User: The target is an HMA domain-containing protein from Cyanobacteriota.

Target sequence: MSLQLKVPKLACAACVNTVTKAIRSVDTTAKVEADPKTKIVRIDTQREEAEIKAAIASVGYPAA

Starting minibinder: SNLSPEEQAELERIKREIRKMKGLSEEMMDLMFALAEHLEDARFRRAFFRRLKEEGARGAVRLLKENRKRLSEPAKDVLLSMKKAVAKQ

Here is the predicted structure of the unmutated complex.
Amino acid sequence: MSLQLKVPKLACAACVNTVTKAIRSVDTTAKVEADPKTKIVRIDTQREEAEIKAAIASVGYPAA
Amino acid sequence: SNLSPEEQAELERIKREIRKMKGLSEEMMDLMFALAEHLEDARFRRAFFRRLKEEGARGAVRLLKENRKRLSEPAKDVLLSMKKAVAKQ
């Protein structure tokens, strides 16, 4: 399942690392592509969108 | 965001001033812009901007390092990227 989220606070390489780690903490097999220029995070995962959104919000990066 | 109209207007002014600054690489300018948005305390944001204008990126980084406990988690990530960018100079 492919998700696309807008993450307004995604601004830098360290931000990408934090968001990616949060996603993989709930799905270790997730494929994550995050672009700090566009603020778009694309996730290939079997987990529900709500779980993914909760994970990134918990580390300070709520999806829009 | 729960910024007052006055605080929001000041944030937009600071962002506009950062865009006008010379001597910043595109990467550093993007990071300074992000930092201004991630600092929700208006007094702290003004201190950050003043240090940036008076001492450049190195001074702004120093202020943030001295005040790390006041930073949100996203602001700490931006600071880490700023420190790396400054070190390349």

All structures and binding changes here are computer predictions, not lab measurements.

What happens with binder Leu31 to Phe and Leu80 to Asp?

Expert: Leu31, in helix 2, grazes target Cys12, while Leu80, in helix 5, rests against target Ala14. Computed binding goes down sharply, and no reliable bound arrangement emerges. A charge beside nonpolar Ala14 may be costly, but the two effects cannot be separated.

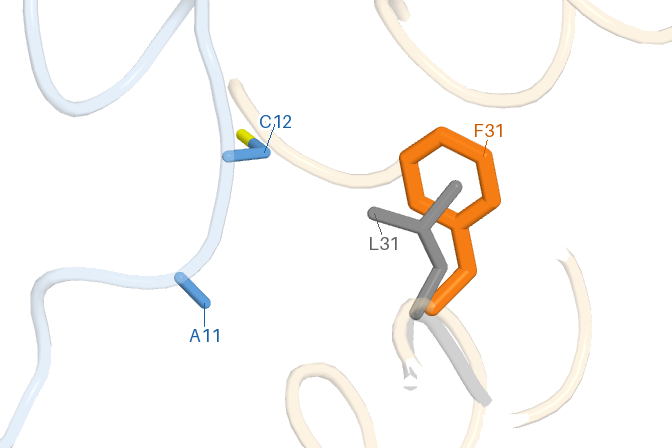
Leu31 to Phe near target Ala11 and Cys12, with the old side chain gray, the new one orange and target residues blue. Dashes in these pictures mark polar contacts in a single prediction; a bond that most other predictions lack is treated as absent in the text.

User: What about Glu73 to Gln?

Expert: Glu73, in helix 5, lightly touches target Val59. The predicted effect is positive, so this mutant becomes the parent for further changes. Gln73 brushes target Val59 and Tyr61, and a neutral amide may suit that largely nonpolar patch better than a charge.

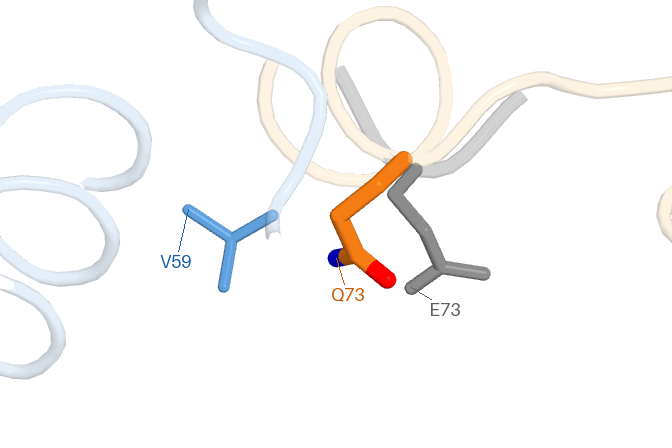
Glu73 to Gln beside target Val59.

User: And Gln73 to Phe with Leu80 to Trp?

Expert: Gln73 skims target Val59 and Tyr61, and Leu80 meets target Ala14. The pair is predicted to weaken binding greatly. The binder's placement becomes uncertain, perhaps because one or both rings are too bulky.

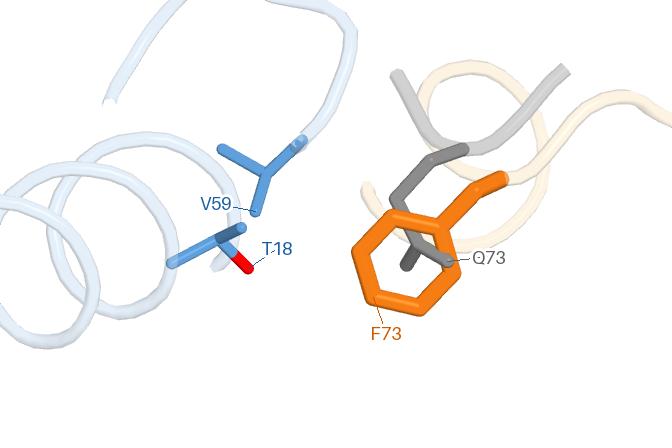
Gln73 to Phe near target Thr18 and Val59.

User: How do His38 to Ala and Asp77 to Trp fare?

Expert: His38, in helix 2, lies against target Lys9 and hydrogen-bonds to its backbone. Asp77, in helix 5, sits against target Ala14 and Cys15 and hydrogen-bonds to Thr18 and Tyr61. This mutant is a far poorer predicted binder, with no dependable docking. Probably neither replacement can reproduce those hydrogen bonds.

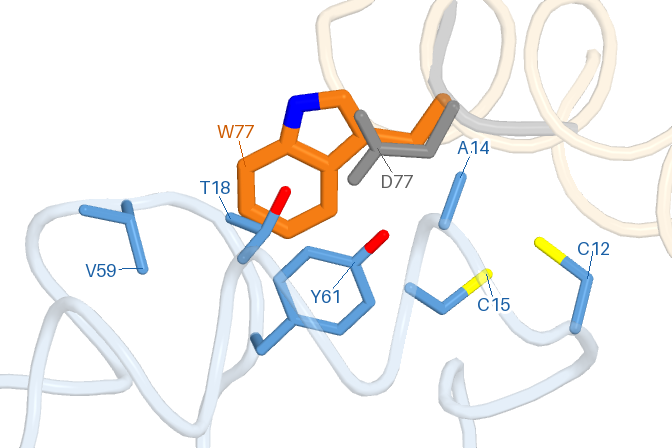
Asp77 to Trp, overlaid on the parent's pose, near target Ala14, Cys15, Thr18 and Tyr61.

User: What about Glu40 to Phe with Pro74 to Ala?

Expert: Glu40, in a loop, forms a salt bridge with target Lys9. Pro74, in helix 5, nestles against target Lys9, Gly60 and Tyr61. Computed binding goes down steeply. Phe40 makes no lasting contact and Ala74 retains only Tyr61, so lost charge pairing and lost packing may both contribute.

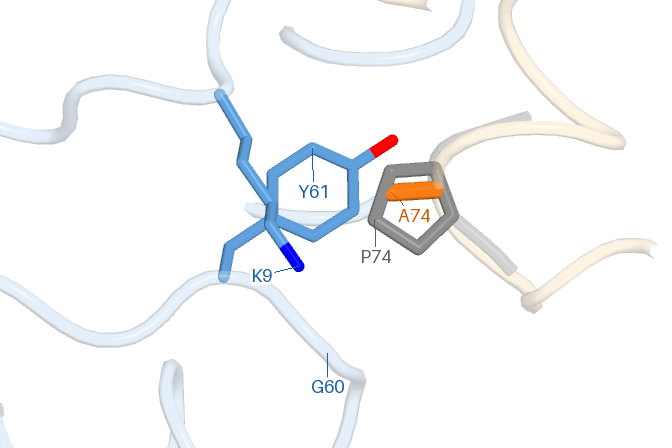
Pro74 to Ala beside target Lys9, Gly60 and Tyr61.

User: And Ala34 to Tyr?

Expert: Ala34, in helix 2, just reaches target Ala11. The predicted effect is negative. Tyr34 presses against target Lys9 and Ala11 and hydrogen-bonds to the Lys9 backbone, but binder His38 loses its own bond there. The ring seems to displace an existing interaction.

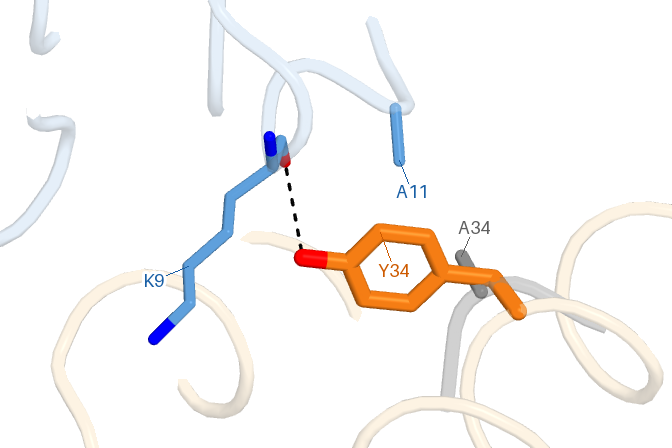
Ala34 to Tyr near target Lys9 and Ala11.

User: What do Pro74 to Ile and Ser81 to Leu do?

Expert: Pro74 contacts target Lys9, Gly60 and Tyr61, and Ser81, also in helix 5, lies against target Cys12. Computed binding goes down a long way, leaving no trustworthy complex. Larger side chains may not fit against these target loops.

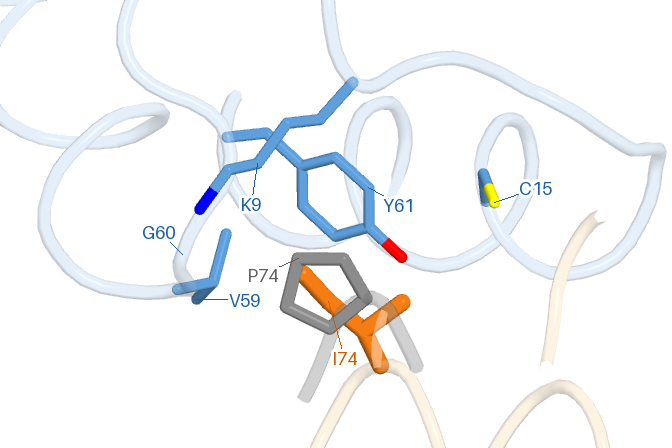
Pro74 to Ile near target Lys9, Gly60 and Tyr61.

User: How about Leu31 to Ile with Ser81 to Ile?

Expert: Both original residues touch target Cys12, Leu31 only faintly. The predicted effect is strongly negative. Ile31 has no stable contact, while Ile81 meets target Cys12 and Ala14. The contacts alone do not explain so large a drop.

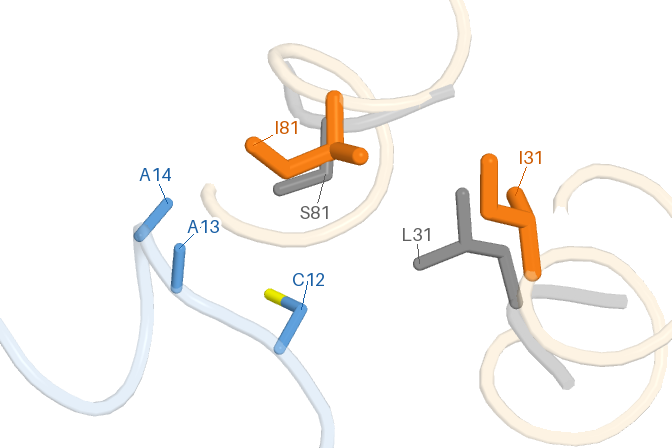
Ser81 to Ile and Leu31 to Ile with target Cys12, Ala13 and Ala14.

User: And Gln73 to Asp with Pro74 to Leu?

Expert: Gln73 brushes target Val59 and Tyr61, next to where Pro74 meets target Lys9, Gly60 and Tyr61. These changes are predicted to weaken binding severely, and the binder finds no clear position. Restoring a negative charge, losing proline's compact ring, or both could be responsible.

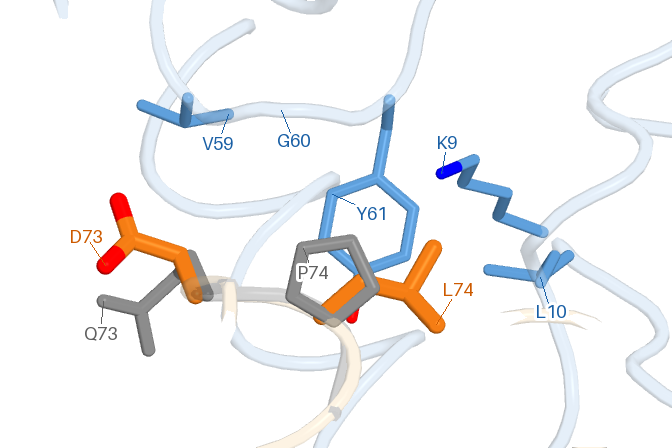
Pro74 to Leu and Gln73 to Asp, overlaid on the parent's pose, near target Lys9, Val59, Gly60 and Tyr61.

User: What about Phe33 to Val and Phe44 to Leu?

Expert: Neither Phe33, in helix 2, nor Phe44, in helix 3, consistently touches the target. This mutant is a better predicted binder and becomes the parent. The replacements make no steady contact either, so any benefit is presumably indirect, perhaps through how the helices settle together.

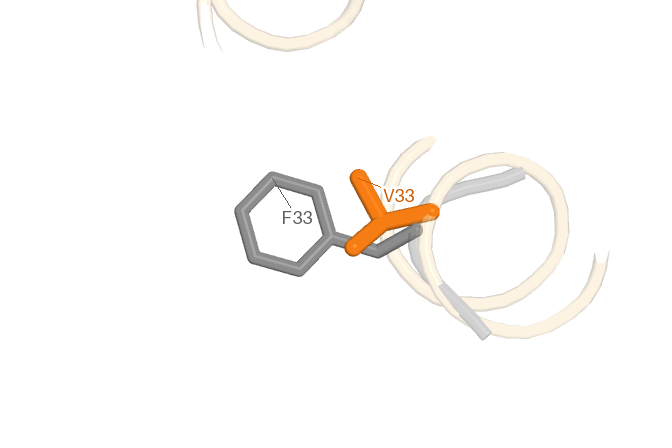
Phe33 to Val, with no target residue near enough to show.

User: How do Asp30 to Ser and Ala34 to Val fare?

Expert: Asp30, in helix 2, forms a salt bridge with target Lys37, and Ala34 grazes target Ala11. Computed binding goes down sharply. The bridge disappears, Val34 presses on Ala11, and binder Ser81 loses a hydrogen bond that this parent makes to the target's Ala14 backbone. Added bulk may shift the binder, though the lost bridge could also matter.

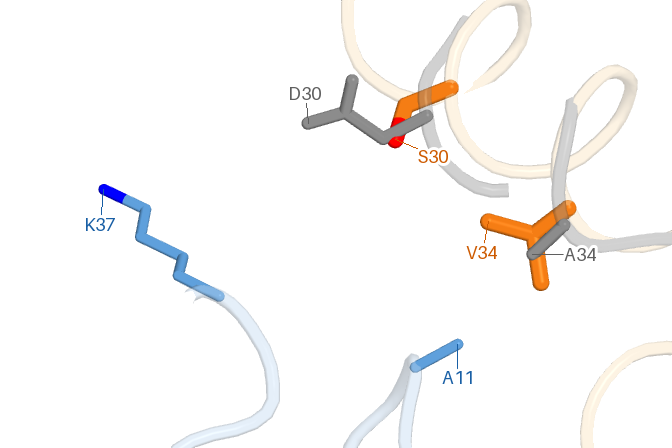
Ala34 to Val and Asp30 to Ser with target Ala11 and Lys37.

User: And Leu31 to Val with Ala34 to Leu?

Expert: Both original residues skim target Ala11, and Leu31 also reaches target Cys12. The result is a much poorer predicted binder. Val31 loses its contacts while Leu34 leans on Ala11, again suggesting, without isolating it, that position 34 has little room.

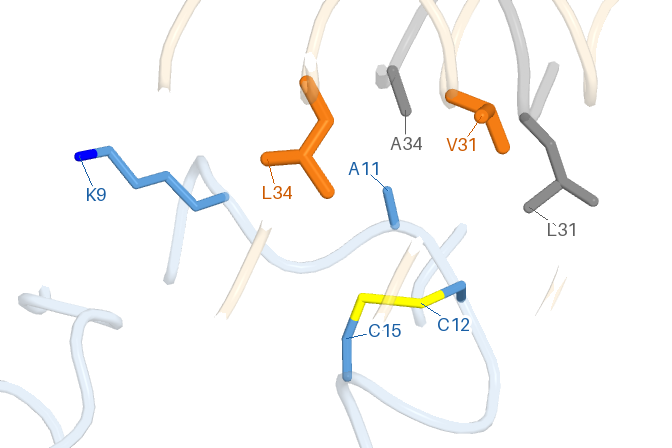
Ala34 to Leu and Leu31 to Val near target Ala11 and Cys12.

User: What about Pro74 to Asn with Ser81 to Ile?

Expert: Pro74 fits against target Lys9, Gly60 and Tyr61. Ser81 touches target Cys12 and hydrogen-bonds to the Ala14 backbone. The predicted effect is strongly negative, with the bound arrangement unresolved. Isoleucine lacks serine's hydroxyl, and polar asparagine may replace proline's packing poorly.

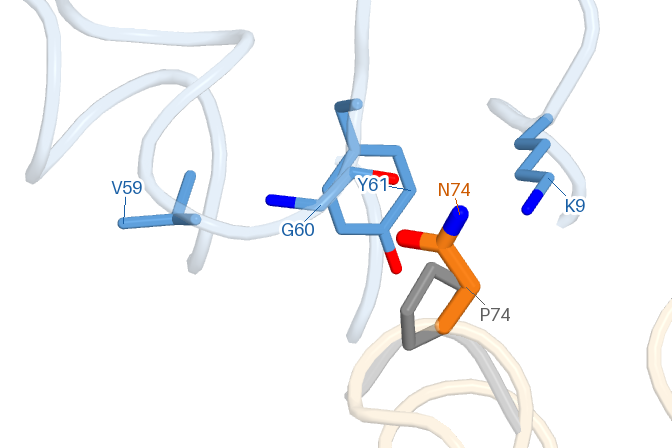
Pro74 to Asn, overlaid on the parent's pose, near target Lys9, Gly60 and Tyr61.

User: What does Asp77 to Tyr do?

Expert: Asp77 hydrogen-bonds to target Thr18 and Tyr61 while touching Ala14 and Cys15. This change alone is predicted to weaken binding greatly, and no reliable complex forms. A small carboxylate can accept bonds from both target hydroxyls in a space probably too tight for a ring.

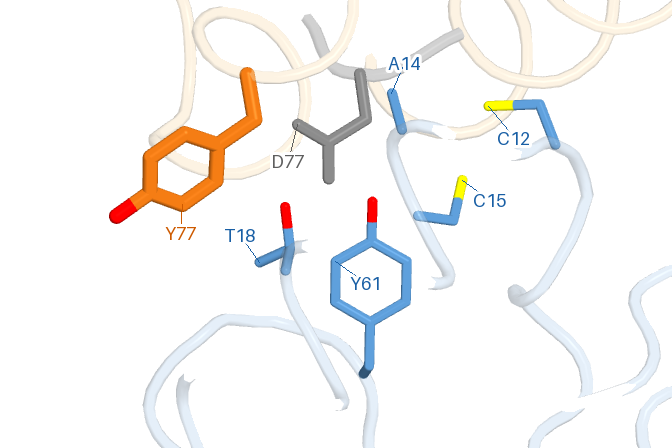
Asp77 to Tyr among target Cys12, Ala14, Cys15, Thr18 and Tyr61.

User: And Gln73 to Trp with Asp77 to Leu?

Expert: Gln73 lightly contacts target Thr18, Val59 and Tyr61, and Asp77 bonds to that same threonine and tyrosine. Computed binding goes down steeply, with no convincing placement. Leucine is close to aspartate in size but nonpolar, so polarity may matter, although tryptophan could share the blame.

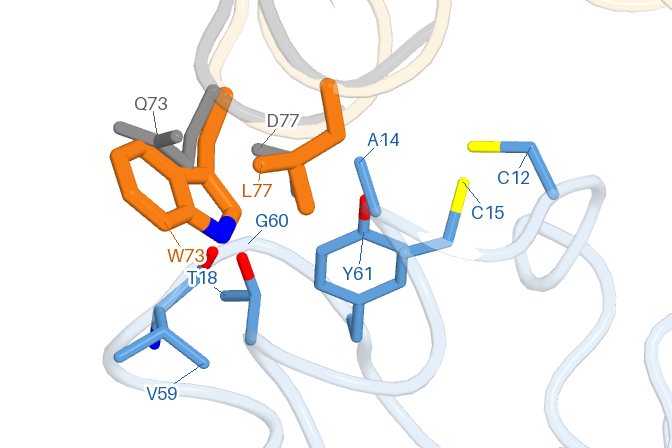
Asp77 to Leu and Gln73 to Trp, overlaid on the parent's pose, near target Thr18, Val59 and Tyr61.

User: How about Leu35 to Gln and Lys88 to Arg?

Expert: Leu35, in helix 2, and Lys88, in helix 5, have no persistent target contact. The pair is predicted to strengthen binding and is carried forward in the new parent. Neither replacement gains a steady contact, so the interface offers no direct explanation.

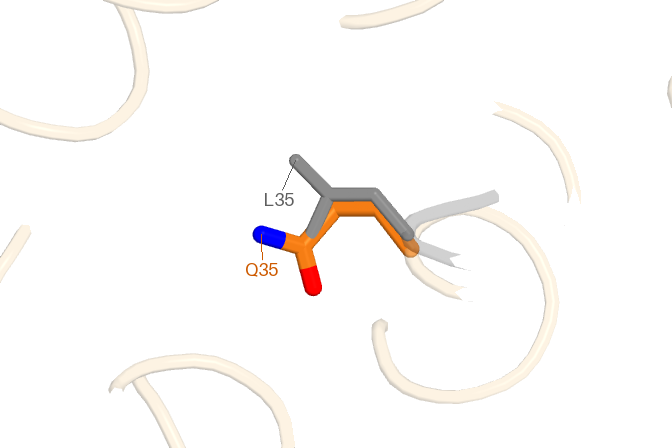
Leu35 to Gln, with no target residue within drawing range.

User: What about His38 to Gln with Asp77 to Arg?

Expert: His38 bonds to the target's Lys9 backbone, and Asp77 to target Thr18 and Tyr61. This mutant is a far poorer predicted binder, and its docking is uncertain. Long, positive arginine seems ill suited to a site that holds a short acid.

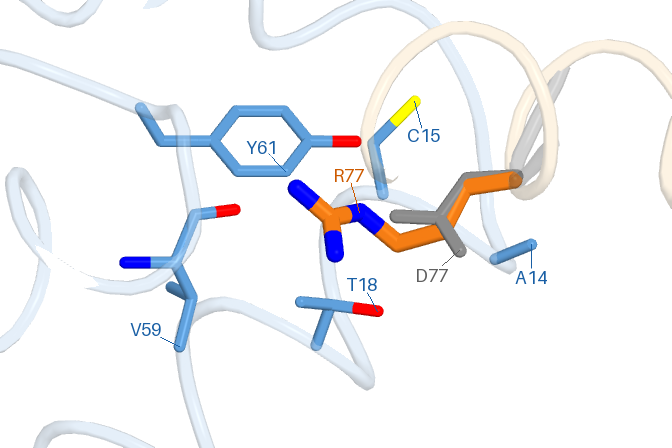
Asp77 to Arg, overlaid on the parent's pose, near target Ala14, Cys15, Thr18 and Tyr61.

User: And His38 to Gln by itself?

Expert: His38 rests on target Lys9 and bonds to its backbone. Computed binding is essentially unchanged, and the parent keeps histidine. Gln38 preserves both interactions, probably because its amide can also donate a hydrogen bond. That points to Arg77 as the problem in the previous mutant.

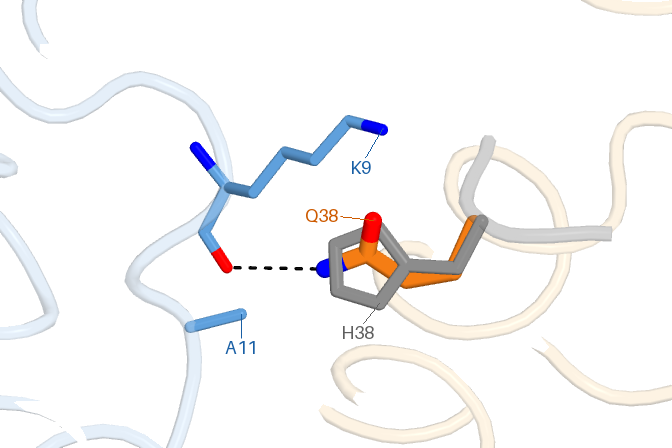
His38 to Gln beside target Lys9 and Ala11.

User: What do Asp77 to Ala and Leu80 to His do?

Expert: Both original residues lie against target Ala14, and Asp77 also engages target Cys15, Thr18 and Tyr61. The predicted effect is strongly negative, with no well-defined complex. Alanine cannot supply aspartate's hydrogen bonds, and histidine may pack less well than leucine.

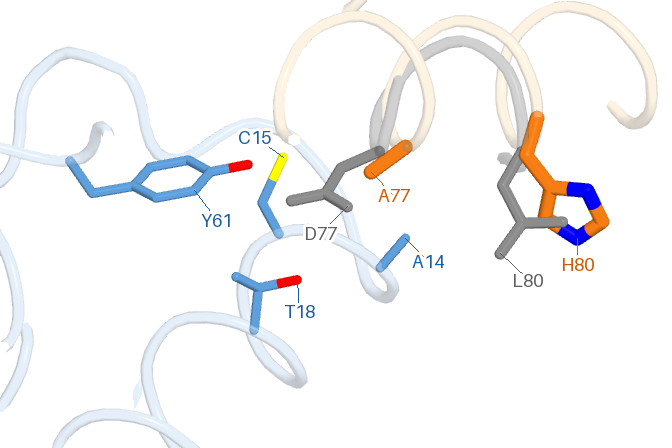
Asp77 to Ala and Leu80 to His near target Ala14, Cys15, Thr18 and Tyr61.

User: Which design is best overall?

Expert: The best combines Glu73 to Gln, Phe33 to Val, Phe44 to Leu, Leu35 to Gln and Lys88 to Arg. It is a far better predicted binder than the start, with a confidently modelled interface.

Its sequence: SNLSPEEQAELERIKREIRKMKGLSEEMMDLMVAQAEHLEDARLRRAFFRRLKEEGARGAVRLLKENRKRLSQPAKDVLLSMKKAVARQ

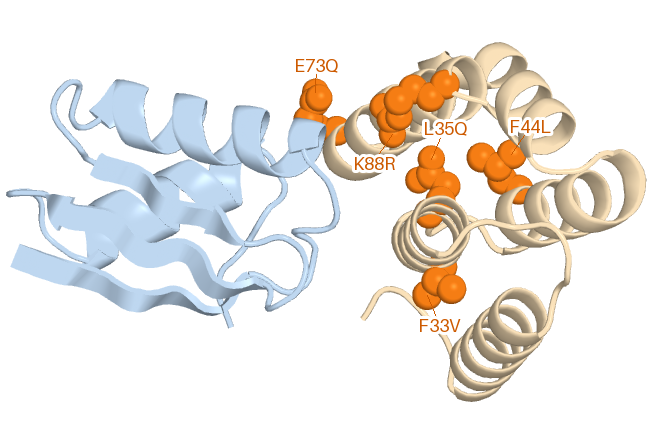
The whole final complex, with the target pale blue, the binder pale orange and side chains that differ from the start as orange spheres.

User: What does this target want from a binder?

Expert: The predictions favor a short acid at binder position 77, bonding to target Thr18 and Tyr61. They also favor proline at 74 against target Lys9, Gly60 and Tyr61, nonpolar leucine at 80 on target Ala14, small serine at 81 by target Cys12, and glutamate at 40 pairing with target Lys9, though that evidence comes from paired changes. Binder position 38 accepts histidine or glutamine, either bonding to the Lys9 backbone, and at 73 neutral glutamine is preferred to glutamate.

The predictions argue against replacing binder Asp77 or enlarging Ala34 and, less directly, against altering Leu31 or adding bulk at 73, 74, 80 or 81. They favor preserving this close fit while varying positions away from the interface.